The target is the anaerobic ribonucleoside-triphosphate reductase-activating protein from Bacteroidales, or possibly one domain of it. The site considered here combines strands rich in hydrophobic residues with a largely acidic helical surface and a loop near the N-terminus.

Target sequence: MEESIIRVIDIVPGTSVDGPGLRTSIYVAGCRHRCAGCHNPQTWDFSQGVEMTVSDIMEVIEENGFNVTLTGGDPLYSLPAITPLVIAVAKAGYTIWLYTGFTYSRLLELPGIEKILPYIEAIVDGPFEADKRDASLHFRGSSNQRIIDVKKSLASGEVVTFEY

The binder is a 119-residue nanobody with the starting sequence: QVQLQESGGGLVQAGGSLRLSCAASGIIFSRFTAAWYRQTPGKQRERIAIISRRGKTDYVDSVKGRFTISRDDAKNTMYLQMNSLIPEDTAVYYCNLGRVTSGRIYNFWGRGTQVTVSS

Here is the predicted structure of the unmutated complex.
Amino acid sequence: MEESIIRVIDIVPGTSVDGPGLRTSIYVAGCRHRCAGCHNPQTWDFSQGVEMTVSDIMEVIEENGFNVTLTGGDPLYSLPAITPLVIAVAKAGYTIWLYTGFTYSRLLELPGIEKILPYIEAIVDGPFEADKRDASLHFRGSSNQRIIDVKKSLASGEVVTFEY
Amino acid sequence: QVQLQESGGGLVQAGGSLRLSCAASGIIFSRFTAAWYRQTPGKQRERIAIISRRGKTDYVDSVKGRFTISRDDAKNTMYLQMNSLIPEDTAVYYCNLGRVTSGRIYNFWGRGTQVTVSS
Repeated sequence: MEESIIRVIDIVPGTSVDGPGLRTSIYVAGCRHRCAGCHNPQTWDFSQGVEMTVSDIMEVIEENGFNVTLTGGDPLYSLPAITPLVIAVAKAGYTIWLYTGFTYSRLLELPGIEKILPYIEAIVDGPFEADKRDASLHFRGSSNQRIIDVKKSLASGEVVTFEY
Repeated sequence: QVQLQESGGGLVQAGGSLRLSCAASGIIFSRFTAAWYRQTPGKQRERIAIISRRGKTDYVDSVKGRFTISRDDAKNTMYLQMNSLIPEDTAVYYCNLGRVTSGRIYNFWGRGTQVTVSS
């Protein structure tokens, strides 16, 4: 049985800042957005972290028992690798939030994105923009970013956001 | 103190076989993803085989069907059975144990063992 492999920088159990409630946040290596003032610049390097199998990541998720956030650098730069993880997490009954510097319109054009969208509850889209920084925002760093309700957005054909 | 020690390398004729071992101490081996890497001079270290905690495996195409990774958690040891060796398999082979939890990265490497395949 072949095993998908993801380069992981961190797995933070029980965080409250990357989505509602307590979540296991999985920090995937690599990002090409390079936002000024980025909260996680240590994650930009695609060569950082350790390679883990999807099955071993799932064991950490199951041990923690929290819903899941994919973040880090930008998980969508590793879309083929994270796809089996997204599916496994969803099939195990966990909700998924995903952070990306791609805007929703841009990420819809990524090859293979359709394989994960049905399994994701929310996408926090858009690059961090330092001139729009607002520390009062929930789950976002700057006002240009949105919390996309993926299910409703797919159903309507329009961007629908969550209110937080 | 964590130590990883590779053994079983050496000189072998093309078409031959070797079995590498990696013995771990100072850790709970069963909690780690385990992998074999290799490196030739002037090239980056390459992962060639990986095994999950539950024994699921993956291989790069160049070794698939010829190499078999395995683990024995009771002995804190990982193995690489290398069959049908070719000169292109000549490299230093490293064992690696990785685990990421709760803001901690555990990334342990052995010192490496030389495998030389003569034509």

Residues are numbered sequentially along each chain, not by an antibody scheme. All structures and binding changes are computed predictions rather than measurements. Each variant is built from, and compared with, the best design so far, called the reference. The first reference is the starting nanobody, which cannot be placed reliably on the target.

## Positions 57 and 107

The binder with Thr57Ser in CDR2 and Asn107Tyr in CDR3 is predicted to underperform the reference. Neither design has a dependable binding mode, so contacts cannot explain the difference. Both replacements are dropped.

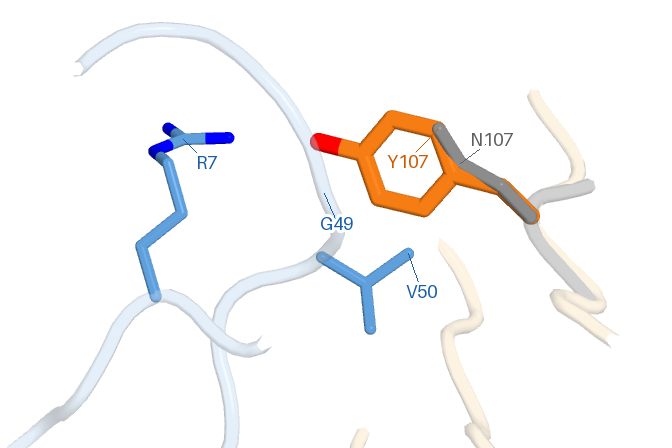
Asn107Tyr near target Arg7, Gly49 and Val50, with the old side chain gray, the new one orange and target residues blue. In every panel, a dashed line is a polar contact in that particular model; a bond that most other predictions lack is treated as absent in the text.

## Position 58

The Asp58Ile variant's predicted affinity rises far above that of the reference. The nanobody now adopts a well-defined position, with Ile58 of CDR2 resting against target Glu3, Ser4 and Ile5. Isoleucine plausibly supplies a nonpolar partner for Ile5 while removing a negative charge that Glu3 would repel. This variant becomes the reference.

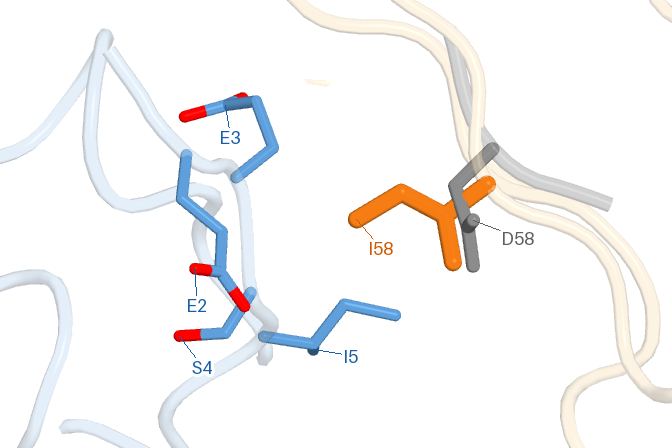
Asp58Ile beside target Glu2, Glu3, Ser4 and Ile5.

## Position 101

The Thr101Tyr replacement in CDR3 reduces modelled affinity for the target. Threonine only grazes target Ile11, whereas tyrosine lies against target Val60. The new contact does not explain the decline, although the bulky ring may fit poorly beside the helix. Threonine stays.

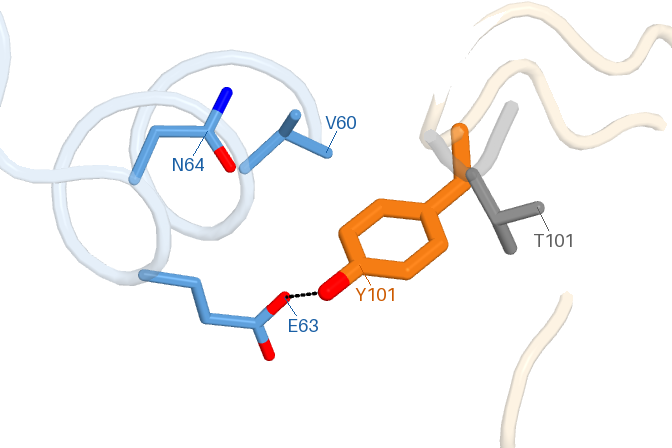
Thr101Tyr with target Val60, Glu63 and Asn64.

## Positions 56 and 105

The variant with Lys56Ser in CDR2 and Ile105Glu in CDR3 is expected to bind less strongly than the reference. Serine keeps lysine's contact with target Glu3 and adds a hydrogen bond to it, while residue 105 moves from target Ile9 to Gly49 and Val50. Binder Thr33 also gains contact with target Met52, and binder Ser102 a backbone hydrogen bond with target Ile11. Added negative charge against an acidic target may outweigh these gains, but neither replacement is isolated, and neither is kept.

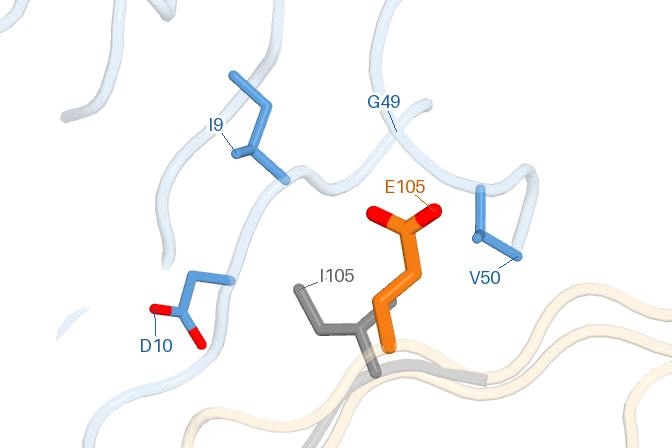
Ile105Glu with target Ile9, Asp10, Gly49 and Val50.

## Positions 53 and 58

Following Arg53Asn and Ile58Gln in CDR2, the modelled complex shows severely impaired binding and loses its defined arrangement. In the reference, Arg53 forms a salt bridge with target Glu59 and meets target Asp56 through packing and a backbone hydrogen bond, while Ile58 covers target Glu3 to Ile5. The neutral amides remove a complementary charge and a hydrophobic contact together, so either loss could be responsible. Both replacements are discarded.

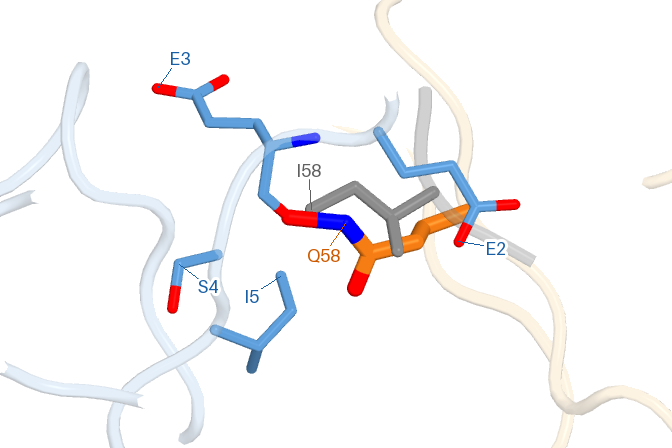
Ile58Gln beside target Glu2, Glu3, Ser4 and Ile5.

## Position 33

In silico, the Thr33Gln variant's affinity declines sharply relative to the reference. This CDR1 threonine hydrogen-bonds to target Asp56. Glutamine instead bonds to the backbone of target Glu51 and leans on Met52, and binder Ile50 loses contact with Glu51. The shorter side chain appears better matched to the spacing and is retained.

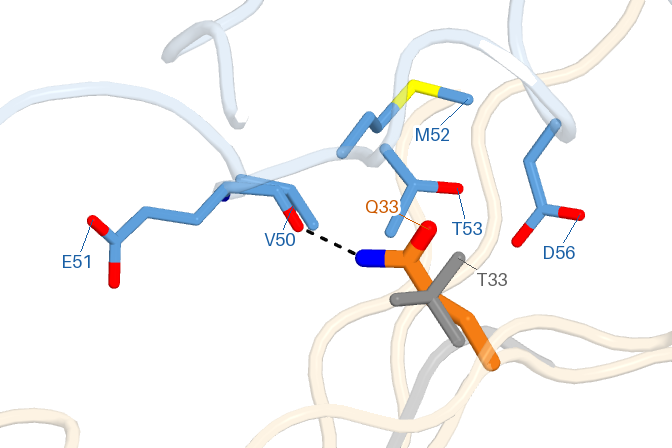
Thr33Gln with target Glu51, Met52, Thr53 and Asp56.

## Positions 98 and 100

The binder with Gly98Leu and Val100Met in CDR3 is predicted to fall far short of the reference, and its placement becomes uncertain. Gly98 originally just brushes target Val50, while Val100 nestles against target Val8, Ile11 and Met52. Enlarging both residues may overcrowd this hydrophobic patch, and the pair is rejected.

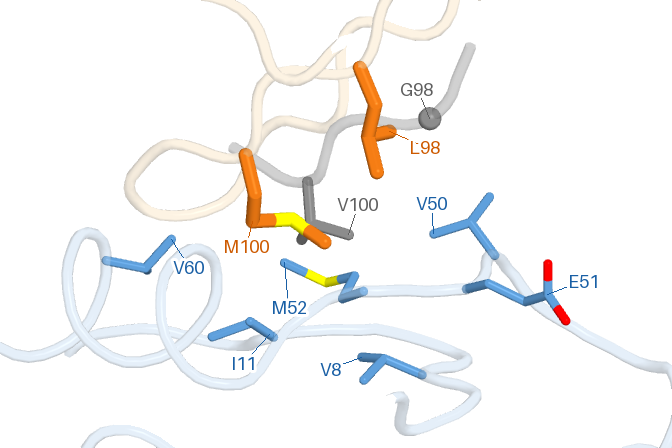
Gly98Leu and Val100Met with target Val8, Ile11, Val50 and Met52.

## Serine at position 98

The Gly98Ser variant's computed affinity sinks far below that of the reference. Serine presses on target Val50, which glycine scarcely reaches, and hydrogen-bonds to the backbone of target Glu51. However, binder Ile50 and Lys56 lose their contacts with target Glu51 and Glu3, respectively. A local gain seems to disturb the fit of CDR2, and glycine stays.

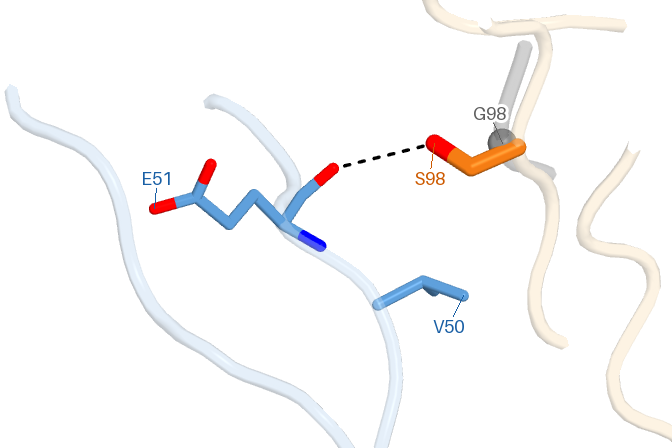
Gly98Ser beside target Val50 and Glu51.

## Positions 102 and 106

Together, Ser102Ile and Tyr106Trp in CDR3 greatly reduce predicted affinity. Residue 102 still lies against target Pro13, and residue 106 still only skims target Val50. These contacts leave the loss unexplained, and neither replacement is kept.

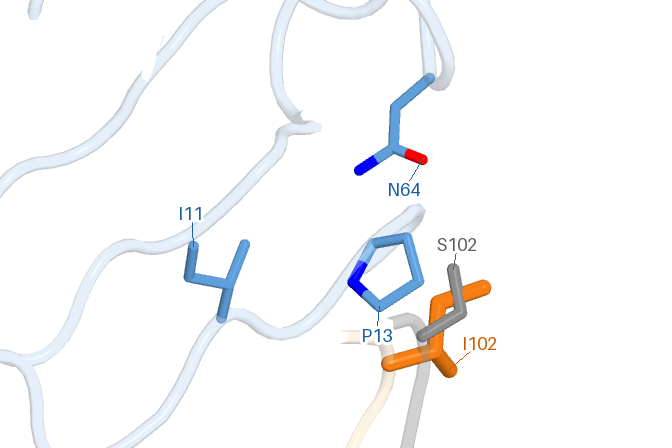
Ser102Ile with target Ile11, Pro13 and Asn64.

## Asparagine at position 98

The Gly98Asn variant is expected to bind less strongly than the reference. Like serine, asparagine gains packing with target Val50 and a hydrogen bond to the Glu51 backbone, while binder Lys56 loses target Glu3. Binder Ile50 keeps its contacts this time, which may explain why the larger side chain costs less. Glycine again stays.

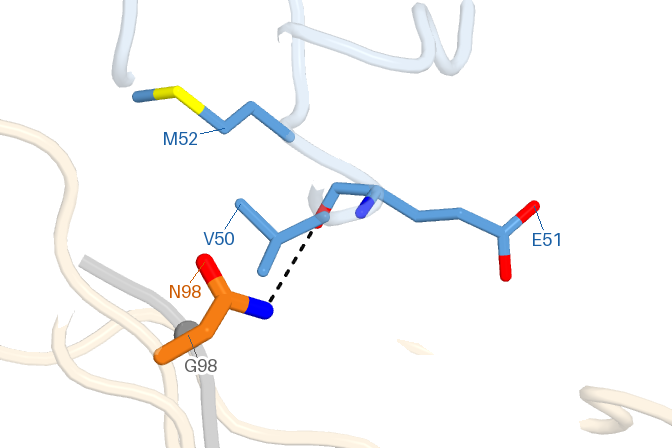
Gly98Asn with target Val50, Glu51 and Met52.

## Positions 34 and 99

Following Ala34Gly in CDR1 and Arg99Leu in CDR3, the modelled complex shows essentially unchanged binding. In both designs, residue 34 makes no lasting target contact and residue 99 hardly reaches target Val50. Binder Arg53 gains a salt bridge with target Asp56 without evident net benefit, so the reference stands.

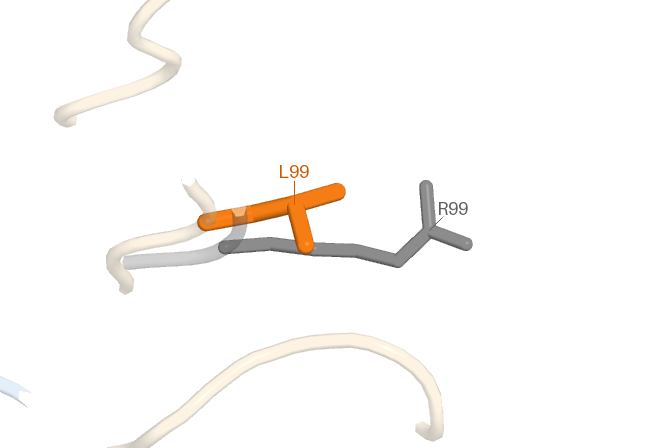
Arg99Leu, with no target residue close enough to be drawn.

## Position 100

In silico, the Val100Leu variant's affinity declines relative to the reference. Leucine keeps target Val8 and Met52 but loses Ile11. New contacts from binder Thr33 to target Met52, binder Ile105 to target Val8, and binder Asn107 to the target Gly49 backbone do not compensate. Since both side chains are hydrophobic, shape probably favors valine, which is retained.

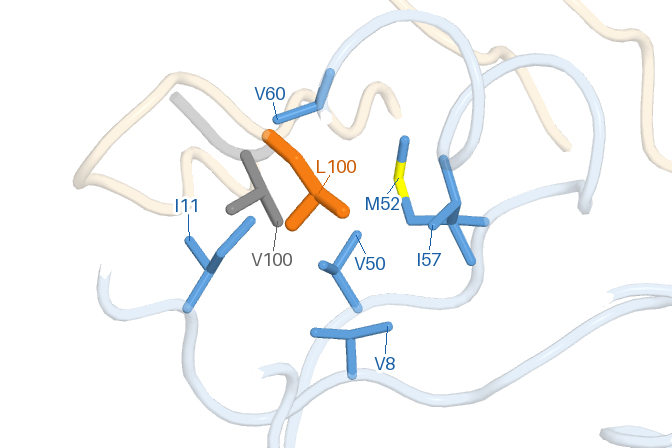
Val100Leu among target Val8, Ile11, Val50 and Met52.

## Position 50

The binder with Ile50Leu in CDR2 is predicted to underperform the reference by a wide margin. Isoleucine sits against target Ile5, Glu51 and Thr53, whereas the leucine variant has no reliable binding mode. The two residues are isomers, which suggests that the position of the branch matters here. Isoleucine stays.

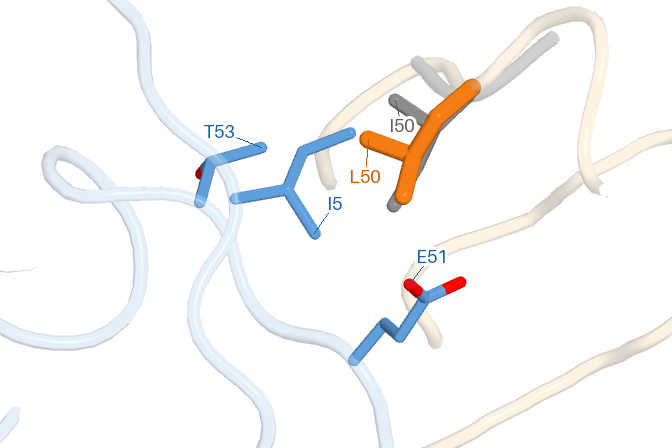
Ile50Leu with target Ile5, Glu51 and Thr53.

## Positions 50 and 101

With Ile50His and Thr101Lys, computed affinity drops far below that of the reference. No trustworthy arrangement remains in which to follow Ile50's packing or Thr101's light touch on target Ile11. Losing isoleucine is a plausible cause, given the preceding variant, but lysine may contribute. Neither replacement is carried forward.

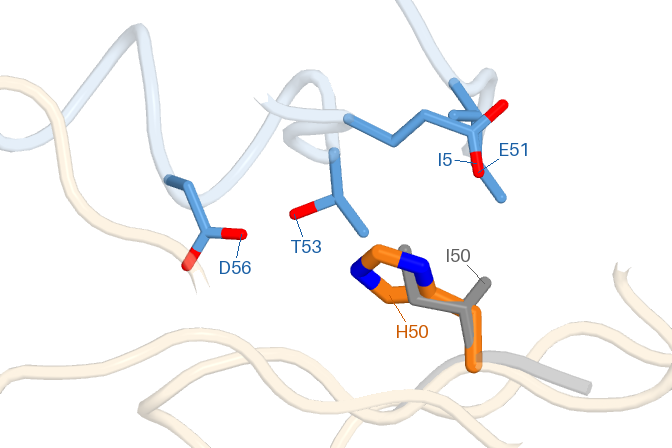
Ile50His with target Ile5, Glu51, Thr53 and Asp56.

## Positions 57 and 104

Together, Thr57Ala in CDR2 and Arg104Val in CDR3 enhance predicted affinity. Neither position touches the target consistently, before or after. Elsewhere, binder Arg99 gains a salt bridge with target Glu63, and binder Thr33 and Thr101 settle against target Met52 and Val60, respectively. The benefit appears indirect, perhaps through loop conformation, and cannot be assigned to either replacement. Both enter the reference.

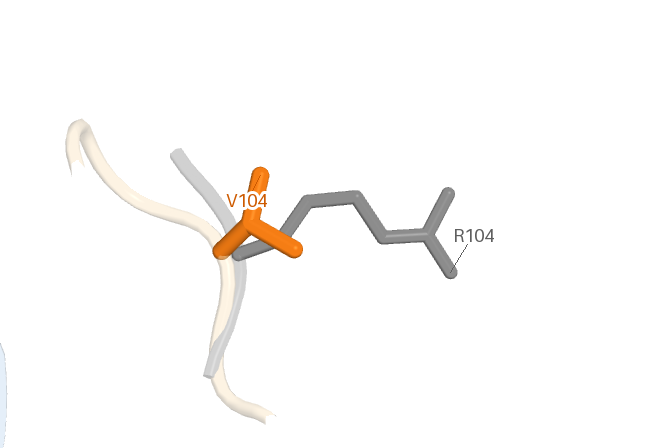
Arg104Val, with no target residue near enough to be shown.

## Position 105

The Ile105Gly variant is expected to bind less strongly than the new reference. Isoleucine's glancing contacts with target Ile9 and Val50 disappear, although binder Ser102 gains a backbone hydrogen bond with target Ile11. The loss of nonpolar surface, or a more flexible CDR3, may be responsible. Isoleucine is retained.

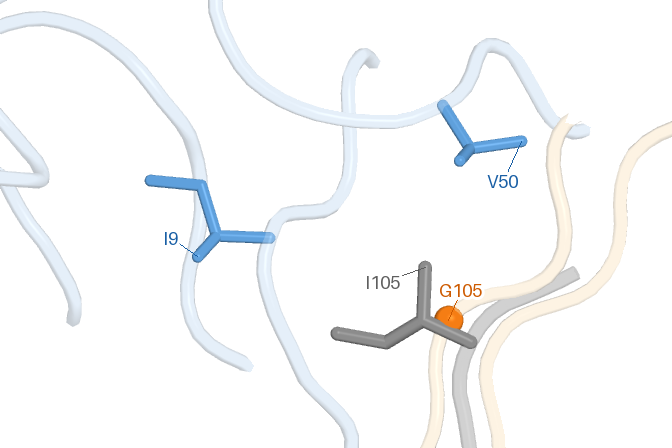
Ile105Gly with target Ile9 and Val50.

## What the target favors

The best design overall carries Thr57Ala, Asp58Ile and Arg104Val. It is predicted to bind far better than the starting nanobody, through a confidently modelled interface.

Final sequence: QVQLQESGGGLVQAGGSLRLSCAASGIIFSRFTAAWYRQTPGKQRERIAIISRRGKAIYVDSVKGRFTISRDDAKNTMYLQMNSLIPEDTAVYYCNLGRVTSGVIYNFWGRGTQVTVSS

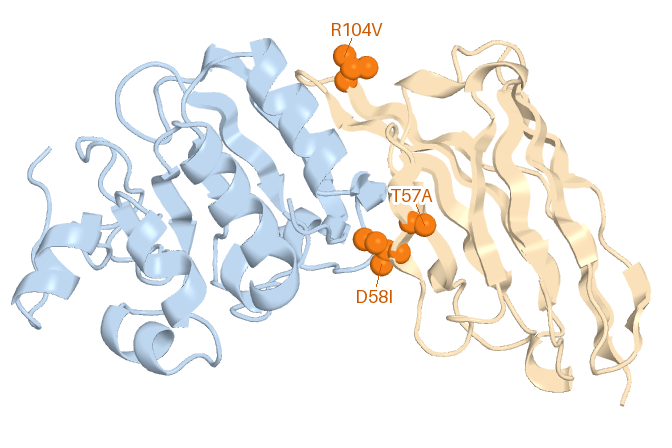
The final complex, with the target pale blue, the binder pale orange and the side chains from Thr57Ala, Asp58Ile and Arg104Val as orange spheres.

The predictions favor precisely shaped hydrophobic side chains against the target's strands and N-terminal segment. Binder Ile50 and Ile58 share target Ile5, and binder Val100 covers target Val8, Asp10, Ile11, Val50 and Met52.

Around this core, the modelled interface pairs binder arginines with target acids: Arg47 with Glu51, Arg53 and Arg54 with Glu59, and Arg99 with Glu63. Hydrogen bonds join binder Thr33, Tyr37 and Ser102 to target Asp56, Glu51 and Asn64, respectively, and link the backbones of binder Gly103 and target Ile11. Most of these polar contacts are not tested individually.

On the binder, the predictions favor keeping glycine at 98, threonine at 33 and 101, and isoleucine at 105, with Ala57 and Val104 as a pair. They disfavor aspartate at 58 and even the conservative leucine at 50 or 100. An added hydrogen bond does not ensure better predicted binding, particularly when it costs packing elsewhere.